What a Small Protein Must Offer the Face of MoaD

Look first at the surface to be covered: a greasy patch on the target's strands, rimmed by histidines and charged residues. The target is the molybdopterin synthase subunit MoaD from Rhodospirillales, a small protein that works in molybdenum cofactor synthesis. The binder is a minibinder of 90 residues. Every structure and every outcome here is a structure prediction model's expectation, not a measurement, and real binding may differ.

Target sequence: MARVSFTSHLRKVAPTEAVHIAAGNLGNALEPVFARYPKLRGYVVDEQNRLRKHVVIFLNGERLAAADWPSHLVDEDDEIHVLQALSGG

Starting binder sequence: SDSDEEDIIKLMLKQLYEFLKSLKGKMSGKTIKKIAKGFVDFIMEMASDSDDDDDDDSDDVFAALKLLKKLLNQDSVTIEDILDYLKRLI

Modelled complex:
């Protein structure tokens, strides 16, 4: 399984440790995480499921283009990091 | 508003510092530097979008970001060097 981690700044609304996710489309893979942490979804994406302007995703250290995020394929054992570049703003 | 932009960028740099510190020992320094470089690029993109660069306060922080990016591009620079630099900015 792949793993997703969220920055410590999101820790009040996100898992404090890496969470295992299924391989496949990243948008589909994150849905169980957003279901378990519903406030997190609003910090990561807008109502159109687009990444917030101040959110960036890395896959194995490579930054994903914001437009590609939900369709980008995640392989087994991939490491994903979701960072918020701004606090509260 | 210019003071607010500098404060926001310093907060982003603090987030980067804490994040990179949390990754030390968990993944390769090469991968950590790739993440750091991507995050610095992201911060610089946001700073460019918010306003032009005719303000002195923005120029000082932006210069620090450019230097950080140069450090991240050097193969000999360690994660500890990057963390030390970030700690002095925040």
């Amino acid at each position: 399984m792949a793993r997703v981690s969220f920055t410590s700044h999101l820790r009040k609304v996100a898992p404090t440790e890496a969470v295992h996710i299924a391989a496949g489309n990243l948008g589909n893979a994150l849905e169980p995480v957003f279901a378990r942490y519903p406030k997190l979804r609003g910090y990561v994406v807008d109502e159109q499921n687009r990444l917030r302007k101040h959110v960036v995703i890395f896959l194995n250290g490579e930054r994903l283009a914001a437009a590609d995020w939900p369709s980008h394929l995640v392989d087994e054992d991939d490491e994903i990091h979701v960072l918020q570049a701004l606090s509260g703003g | 508003s210019d003071s607010d932009e500098e404060d926001i960028i310093k907060l982003m740099l603090k987030q980067l510092y804490e994040f990179l510190k949390s990754l030390k020992g968990k993944m390769s320094g090469k991968t950590i530097k790739k993440i750091a470089k991507g995050f610095v690029d992201f911060i610089m993109e946001m700073a460019s979008d918010s306003d032009d660069d005719d303000d002195d306060d923005s120029d000082d922080v932006f210069a620090a970001l450019k230097l950080l990016k140069k450090l991240l591009n050097q193969d000999s620079v360690t994660i500890e060097d990057i963390l030390d630099y970030l700690k002095r900015l925040i």

Two binder helices do the covering. Along the first, I8 and M12 reach the target's A85 and L86, Q15 meets H9, and F19 and L23 lie against H81. Along the second, I35, F39 and F42 cover the greasy middle, including V56 and F58, while K34 and E45 pair with the target's E62 and R63. Now we change residues, each time starting from the working design, the best so far.

1. Could Q15N cost the binder some of its grip on the target? Q15, in the first helix, hydrogen-bonds to the target's H9 and to the backbone of Q84. No, the predicted grip tightens, and N15 is carried forward. The new residue keeps its bond to H9 and now bonds to the backbone of A85 instead. Perhaps the shorter side chain simply fits this spot better.

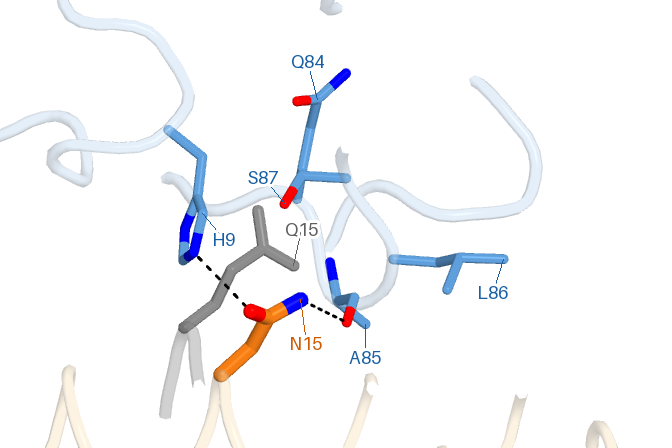
Q15N, shown with the target's H9, Q84, A85, L86 and S87; the old side chain is gray, the new one orange and the target's residues blue. Throughout, dashed lines are the polar contacts of just the one model drawn; only those that persist from model to model count as bonds in the text.

2. Does I35L make this binder stickier to the target? I35 sits in the second helix, against the target's F58 and G61. No, it is predicted to be less sticky, so I35 stays. Yet L35 touches the same two residues, and the contacts don't explain the loss. The two side chains are equally greasy and differ only in shape, so shape may matter here.

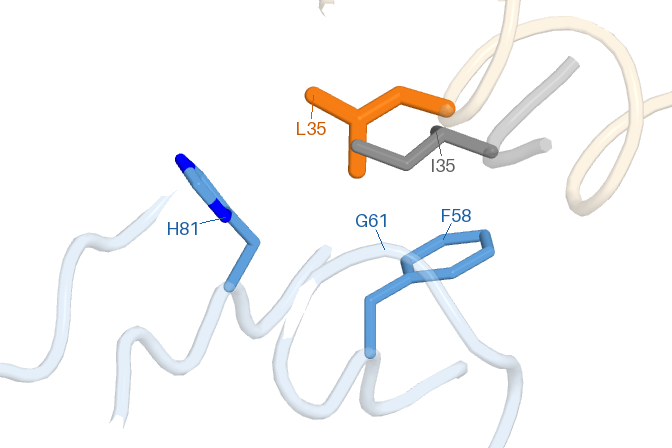
I35L, shown with the target's F58, G61 and H81.

3. Rate L23F: does it help, hurt, or do neither? L23, near the end of the first helix, rests on the target's H81. The prediction is neutral, and the working design keeps L23. The larger F23 still covers H81 and adds S5, while F19 gives up its touch on T7. Gains and losses at this edge may roughly cancel.

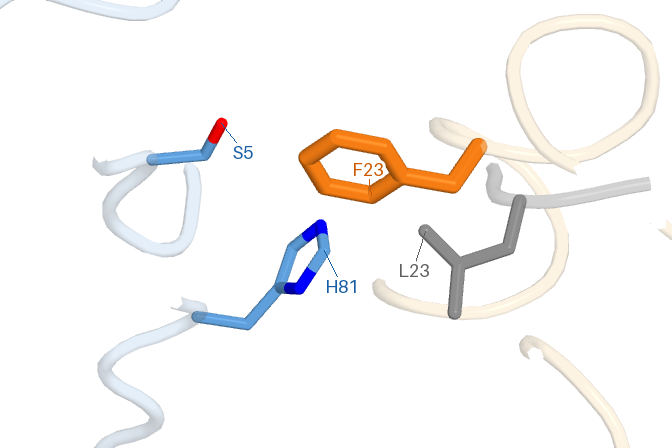
L23F, shown with the target's S5 and H81.

4. Assess whether the I35D variant is likely to gain or lose affinity for the target. We are back at I35, still against F58 and G61. It is likely to lose affinity, and by a large margin; the mutation is dropped. The model no longer settles on a placement it trusts, so there are no new contacts to read. A likely reason is that a negative charge is a poor partner for the greasy ring of F58.

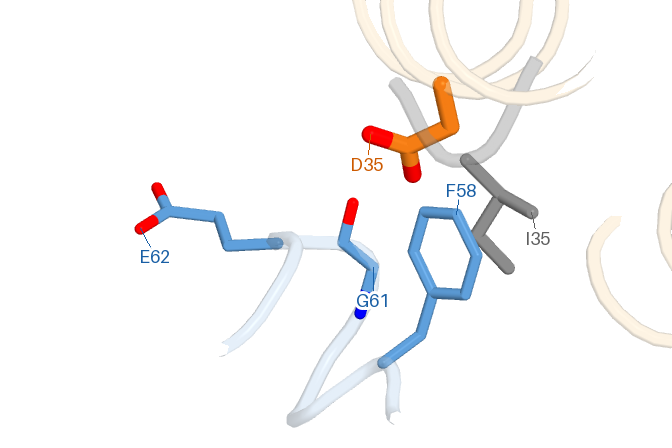
I35D, shown with the target's F58, G61 and E62.

5. Is the E45I variant a poorer binder of the target than the working design? E45, in the second helix, forms a salt bridge with the target's R63. No, the prediction makes it an equivalent binder, and E45 is kept. I45 makes only slight contact with R63, so the salt bridge is gone at no visible cost. Perhaps it was contributing little overall.

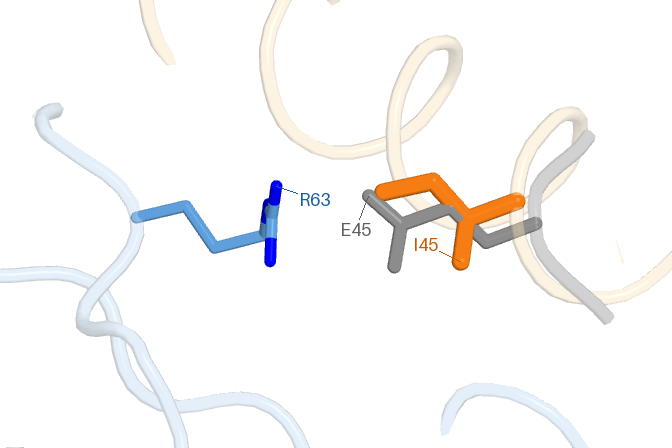
E45I, shown with the target's R63.

6. Would you please tell me where the L11I variant stands relative to the working design in binding the target? L11, in the first helix, lies against the target's L86. It is predicted to be level, and L11 remains. I11 touches L86 just as before. One greasy side chain replaces another of the same size, which probably explains the tie.

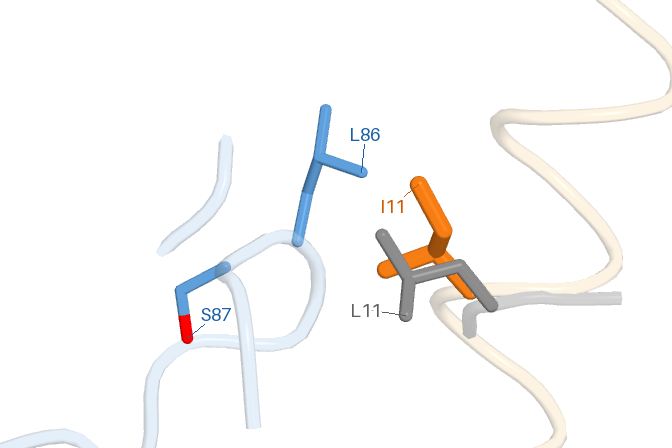
L11I, shown with the target's L86 and S87.

7. Could F39L cost the binder some of its grip on the target? In the working design F39, in the second helix, presses on the target's L83 and A85. Yes, the predicted grip loosens greatly, and F39 stays. The model has no placement it is sure of, so L39 has no contacts to report. Leucine is greasy too, so the loss probably reflects the missing size and flat ring of phenylalanine.

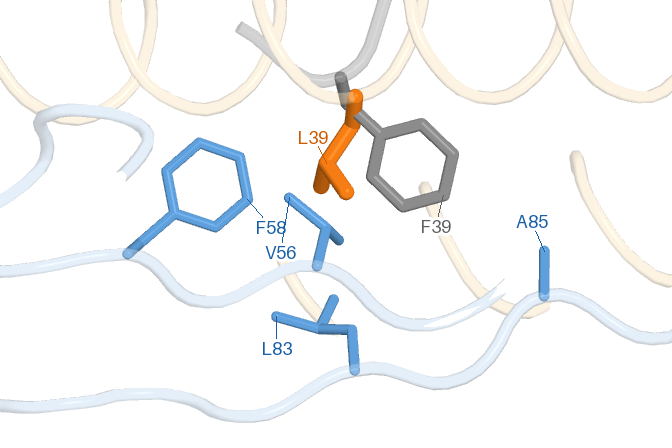
F39L, shown with the target's V56, F58, L83 and A85.

8. Does I35Q make this binder stickier to the target? I35 still covers F58 and G61. No, it is predicted to be far less sticky, and the mutation is not kept. Once more the model finds no docking it can stand behind. Glutamine carries no charge, so polarity alone may be enough to spoil this greasy contact.

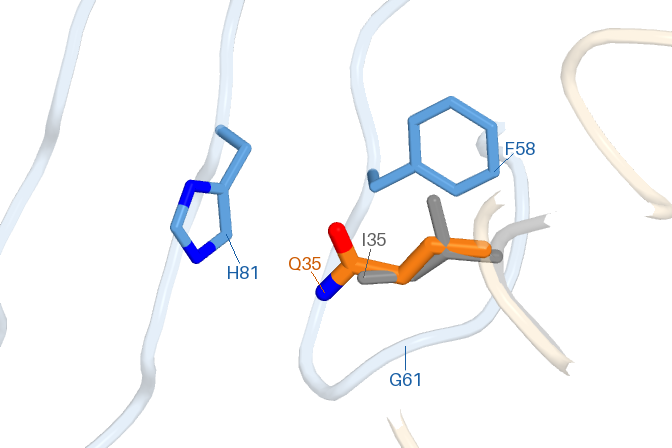
I35Q, shown with the target's F58, G61 and H81.

9. Rate N15Y: does it help, hurt, or do neither? N15, carried forward earlier, hydrogen-bonds to the target's H9 and to the backbone of A85. It hurts, and badly, according to the prediction; N15 stays. The complex loses its confident placement, so what Y15 would touch is unknown. Tyrosine is much larger than asparagine, and there may be no room for it.

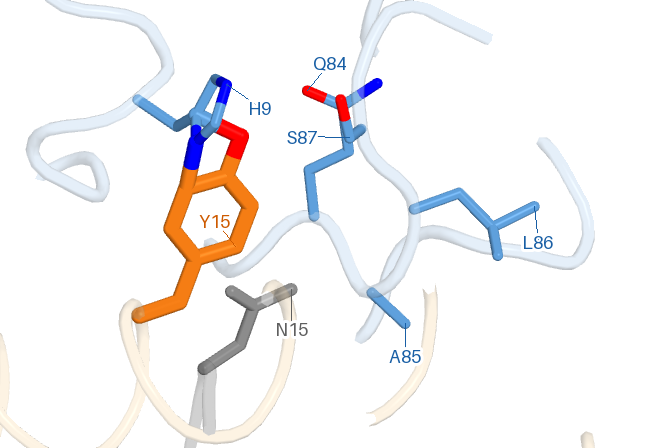
N15Y, shown with the target's H9, Q84, A85, L86 and S87.

10. Assess whether the N15V variant is likely to gain or lose affinity for the target. The mutation removes the side chain that bonds to H9 and to the backbone of A85. It is likely to gain affinity, and V15 joins the working design. V15 now rests on H9 and A85 with no hydrogen bond at all, while F39 touches F58 again. A small, greasy side chain apparently suits this spot better than a polar one.

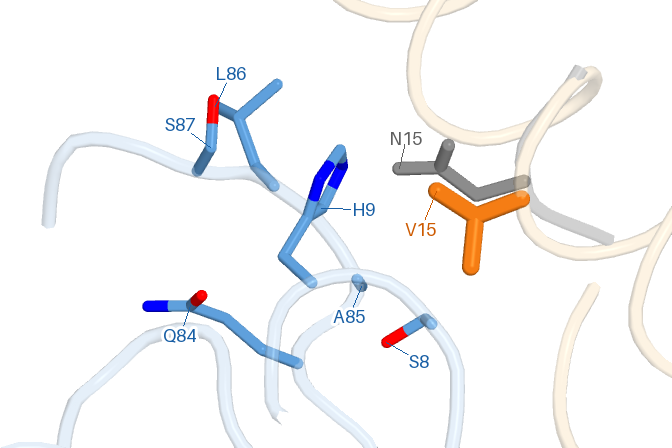
N15V, shown with the target's S8, H9, Q84, A85, L86 and S87.

11. Is the F39Y variant a poorer binder of the target than the working design? F39 now covers the target's F58, L83 and A85. Yes, it is predicted to be poorer, so F39 holds its place. Y39 picks up V56 but leaves A85, and several neighbors shift: F42 also lets go of A85, and F19 of T7. Tyrosine keeps the ring but adds a polar hydroxyl, which may sit badly among greasy residues.

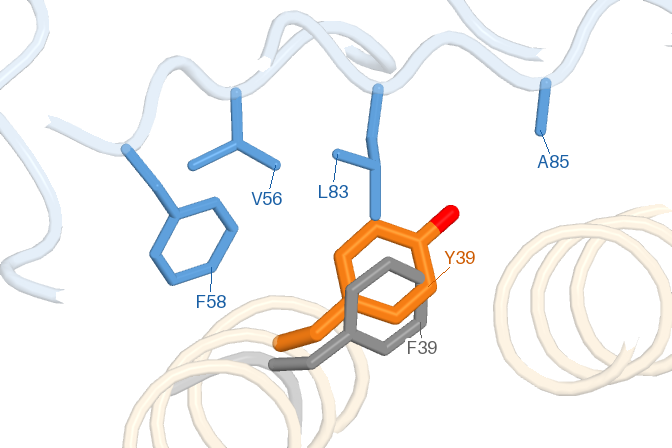
F39Y, shown with the target's V56, F58, L83 and A85.

12. Would you please tell me where the I8V variant stands relative to the working design in binding the target? I8, early in the first helix, touches the target's L86. The two are predicted to be level, and I8 is retained. V8 meets L86 as well. Valine is only slightly smaller and just as greasy, so little seems to change.

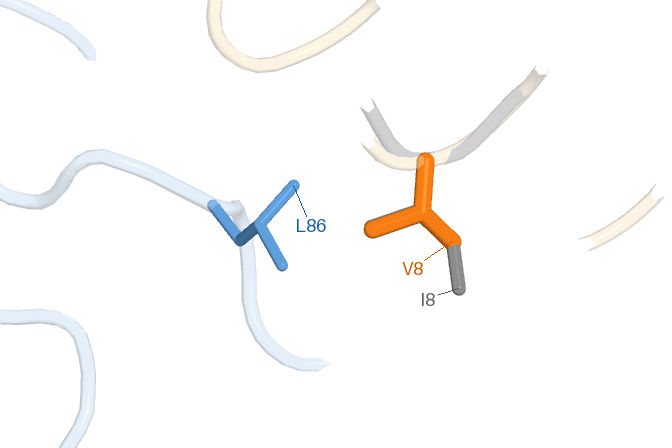
I8V, shown with the target's L86.

13. Could T31K cost the binder some of its grip on the target? T31, at the start of the second helix, only grazes the target's N60 and G61. Yes, the predicted grip loosens, and T31 stays. Oddly, K31 makes a fuller contact with N60, so the contacts don't account for the loss. One possibility is that a long, charged side chain is costly to settle here.

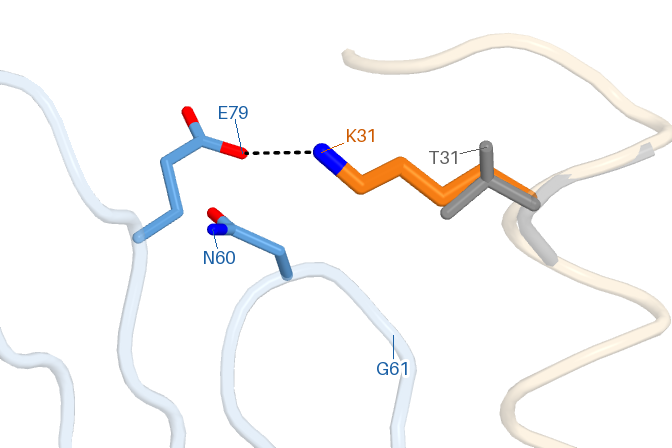
T31K, shown with the target's N60, G61 and E79.

14. Does F19R make this binder stickier to the target? F19, midway along the first helix, covers the target's T7, F58, H81 and L83. No, it is predicted to be much less sticky, and F19 is kept. The model offers no trustworthy placement for the complex. Swapping a greasy ring for a positive charge probably strips the binder of a central greasy contact.

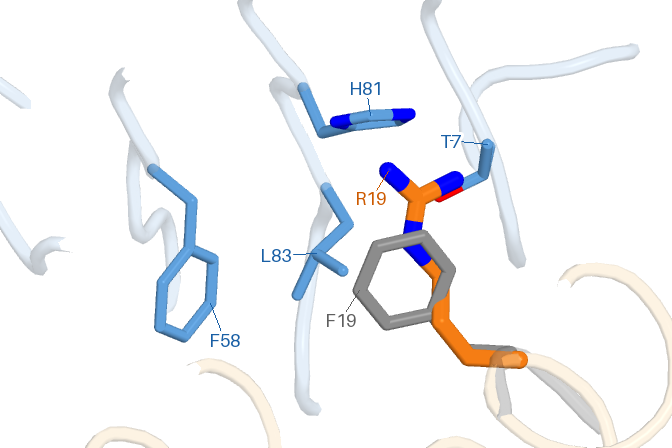
F19R, laid onto the earlier design's pose, with the target's T7, F58, H81 and L83.

15. Rate I35K: does it help, hurt, or do neither? I35 is unchanged, against F58 and G61, with the acidic E62 close by in the target's chain. It hurts, by a wide predicted margin, and I35 remains. No reliable pose emerges, so no pairing with E62 can be claimed. The likely trouble is a charge placed where a greasy side chain is needed.

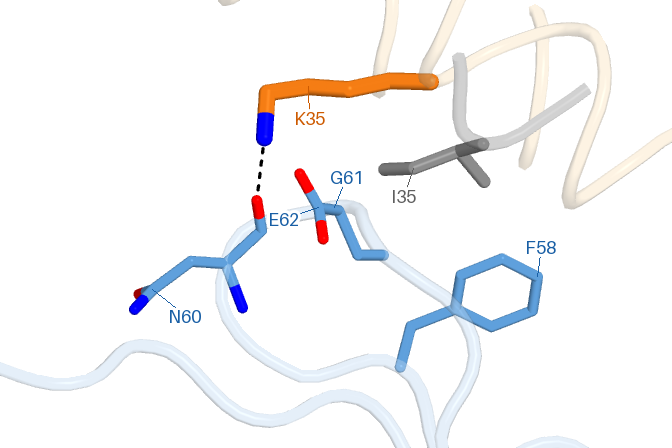
I35K, shown with the target's F58, N60, G61 and E62.

16. Assess whether the I35M variant is likely to gain or lose affinity for the target. The residue being replaced still touches F58 and G61. It is likely to gain affinity, and M35 enters the working design. M35 keeps both contacts and adds H81. Methionine is greasy, long and flexible, which may let it cover more of the surface than isoleucine does.

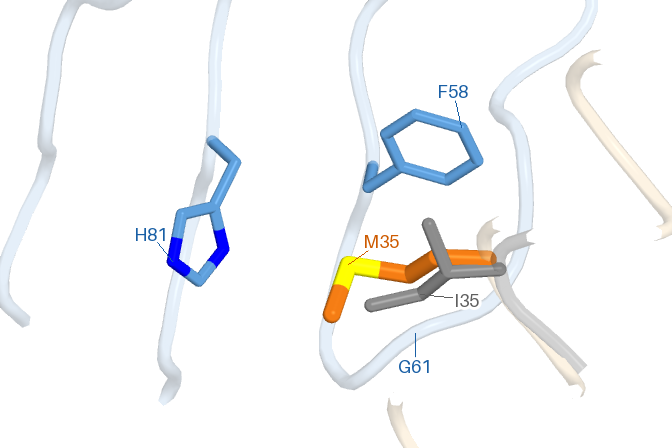
I35M, shown with the target's F58, G61 and H81.

17. Is the M46Q variant a poorer binder of the target than the working design? M46, late in the second helix, lies on the target's K53 and H54. No, it is predicted to be an equivalent binder, and M46 stays. Q46 keeps K53 but loses H54. This polar edge of the site seems to accept either a greasy or a polar side chain.

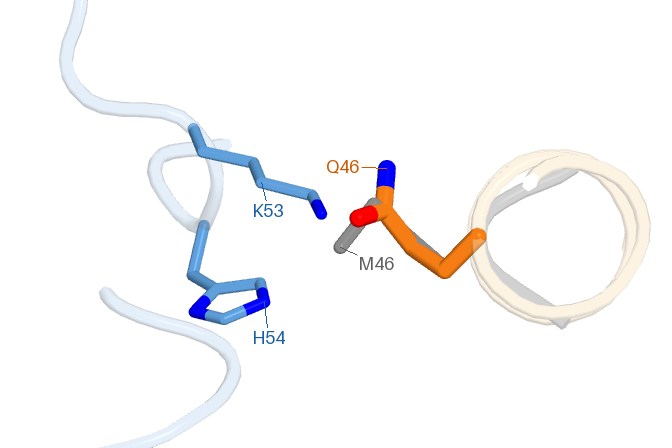
M46Q, shown with the target's K53 and H54.

18. Would you please tell me where the D41E variant stands relative to the working design in binding the target? D41, in the second helix, just brushes the target's R63. It is predicted to be level, and D41 is kept. E41 brushes R63 in the same way. The negative charge is unchanged, so a tie is no surprise.

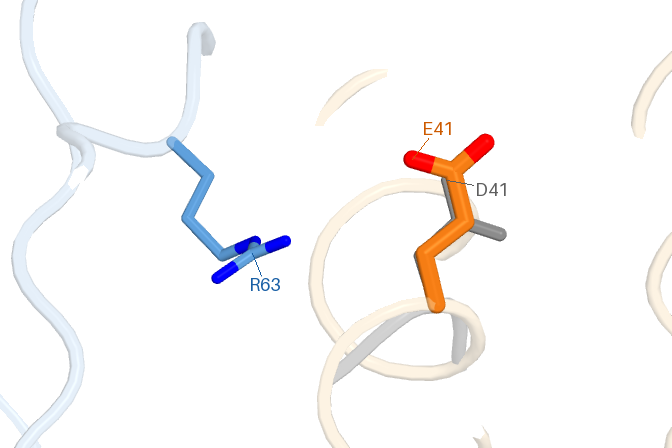
D41E, shown with the target's R63.

The best design overall is therefore the start with V15 and M35, and it is predicted to bind far better than the start did.

Final binder sequence: SDSDEEDIIKLMLKVLYEFLKSLKGKMSGKTIKKMAKGFVDFIMEMASDSDDDDDDDSDDVFAALKLLKKLLNQDSVTIEDILDYLKRLI

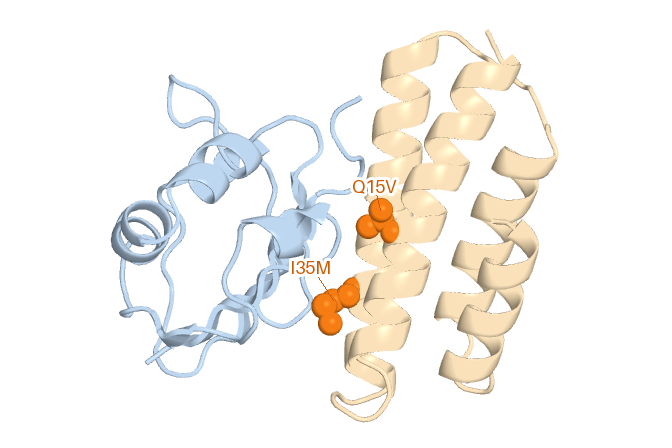
The whole final complex, with the target pale blue, the binder pale orange and the side chains that differ from the start as orange spheres.

So what does this target want from a binder? The predictions favor greasy side chains over its strands, and they are particular about shape. Position 39 wants phenylalanine: leucine costs a great deal, and tyrosine costs less but still costs. Position 19 also holds a phenylalanine, and arginine fails there, though no other greasy residue was tried. Position 35 favors methionine, then isoleucine, then leucine, while aspartate, glutamine and lysine all do great harm. Position 15, beside the target's H9 and A85, favors something small: valine is better than asparagine, asparagine better than glutamine, and tyrosine is far worse.

The rim is more forgiving. Modest swaps at positions 8, 11, 23, 41 and 46 change little, and even the salt bridge from E45 to R63 can go without a predicted cost. Forgiving does not mean indifferent, though, since lysine at position 31 is expected to weaken binding. K34's salt bridge with E62 lasts into the final design, but no mutation tests its worth. What to avoid, then, is charge or polarity at position 35, charge at position 19, and bulk at position 15.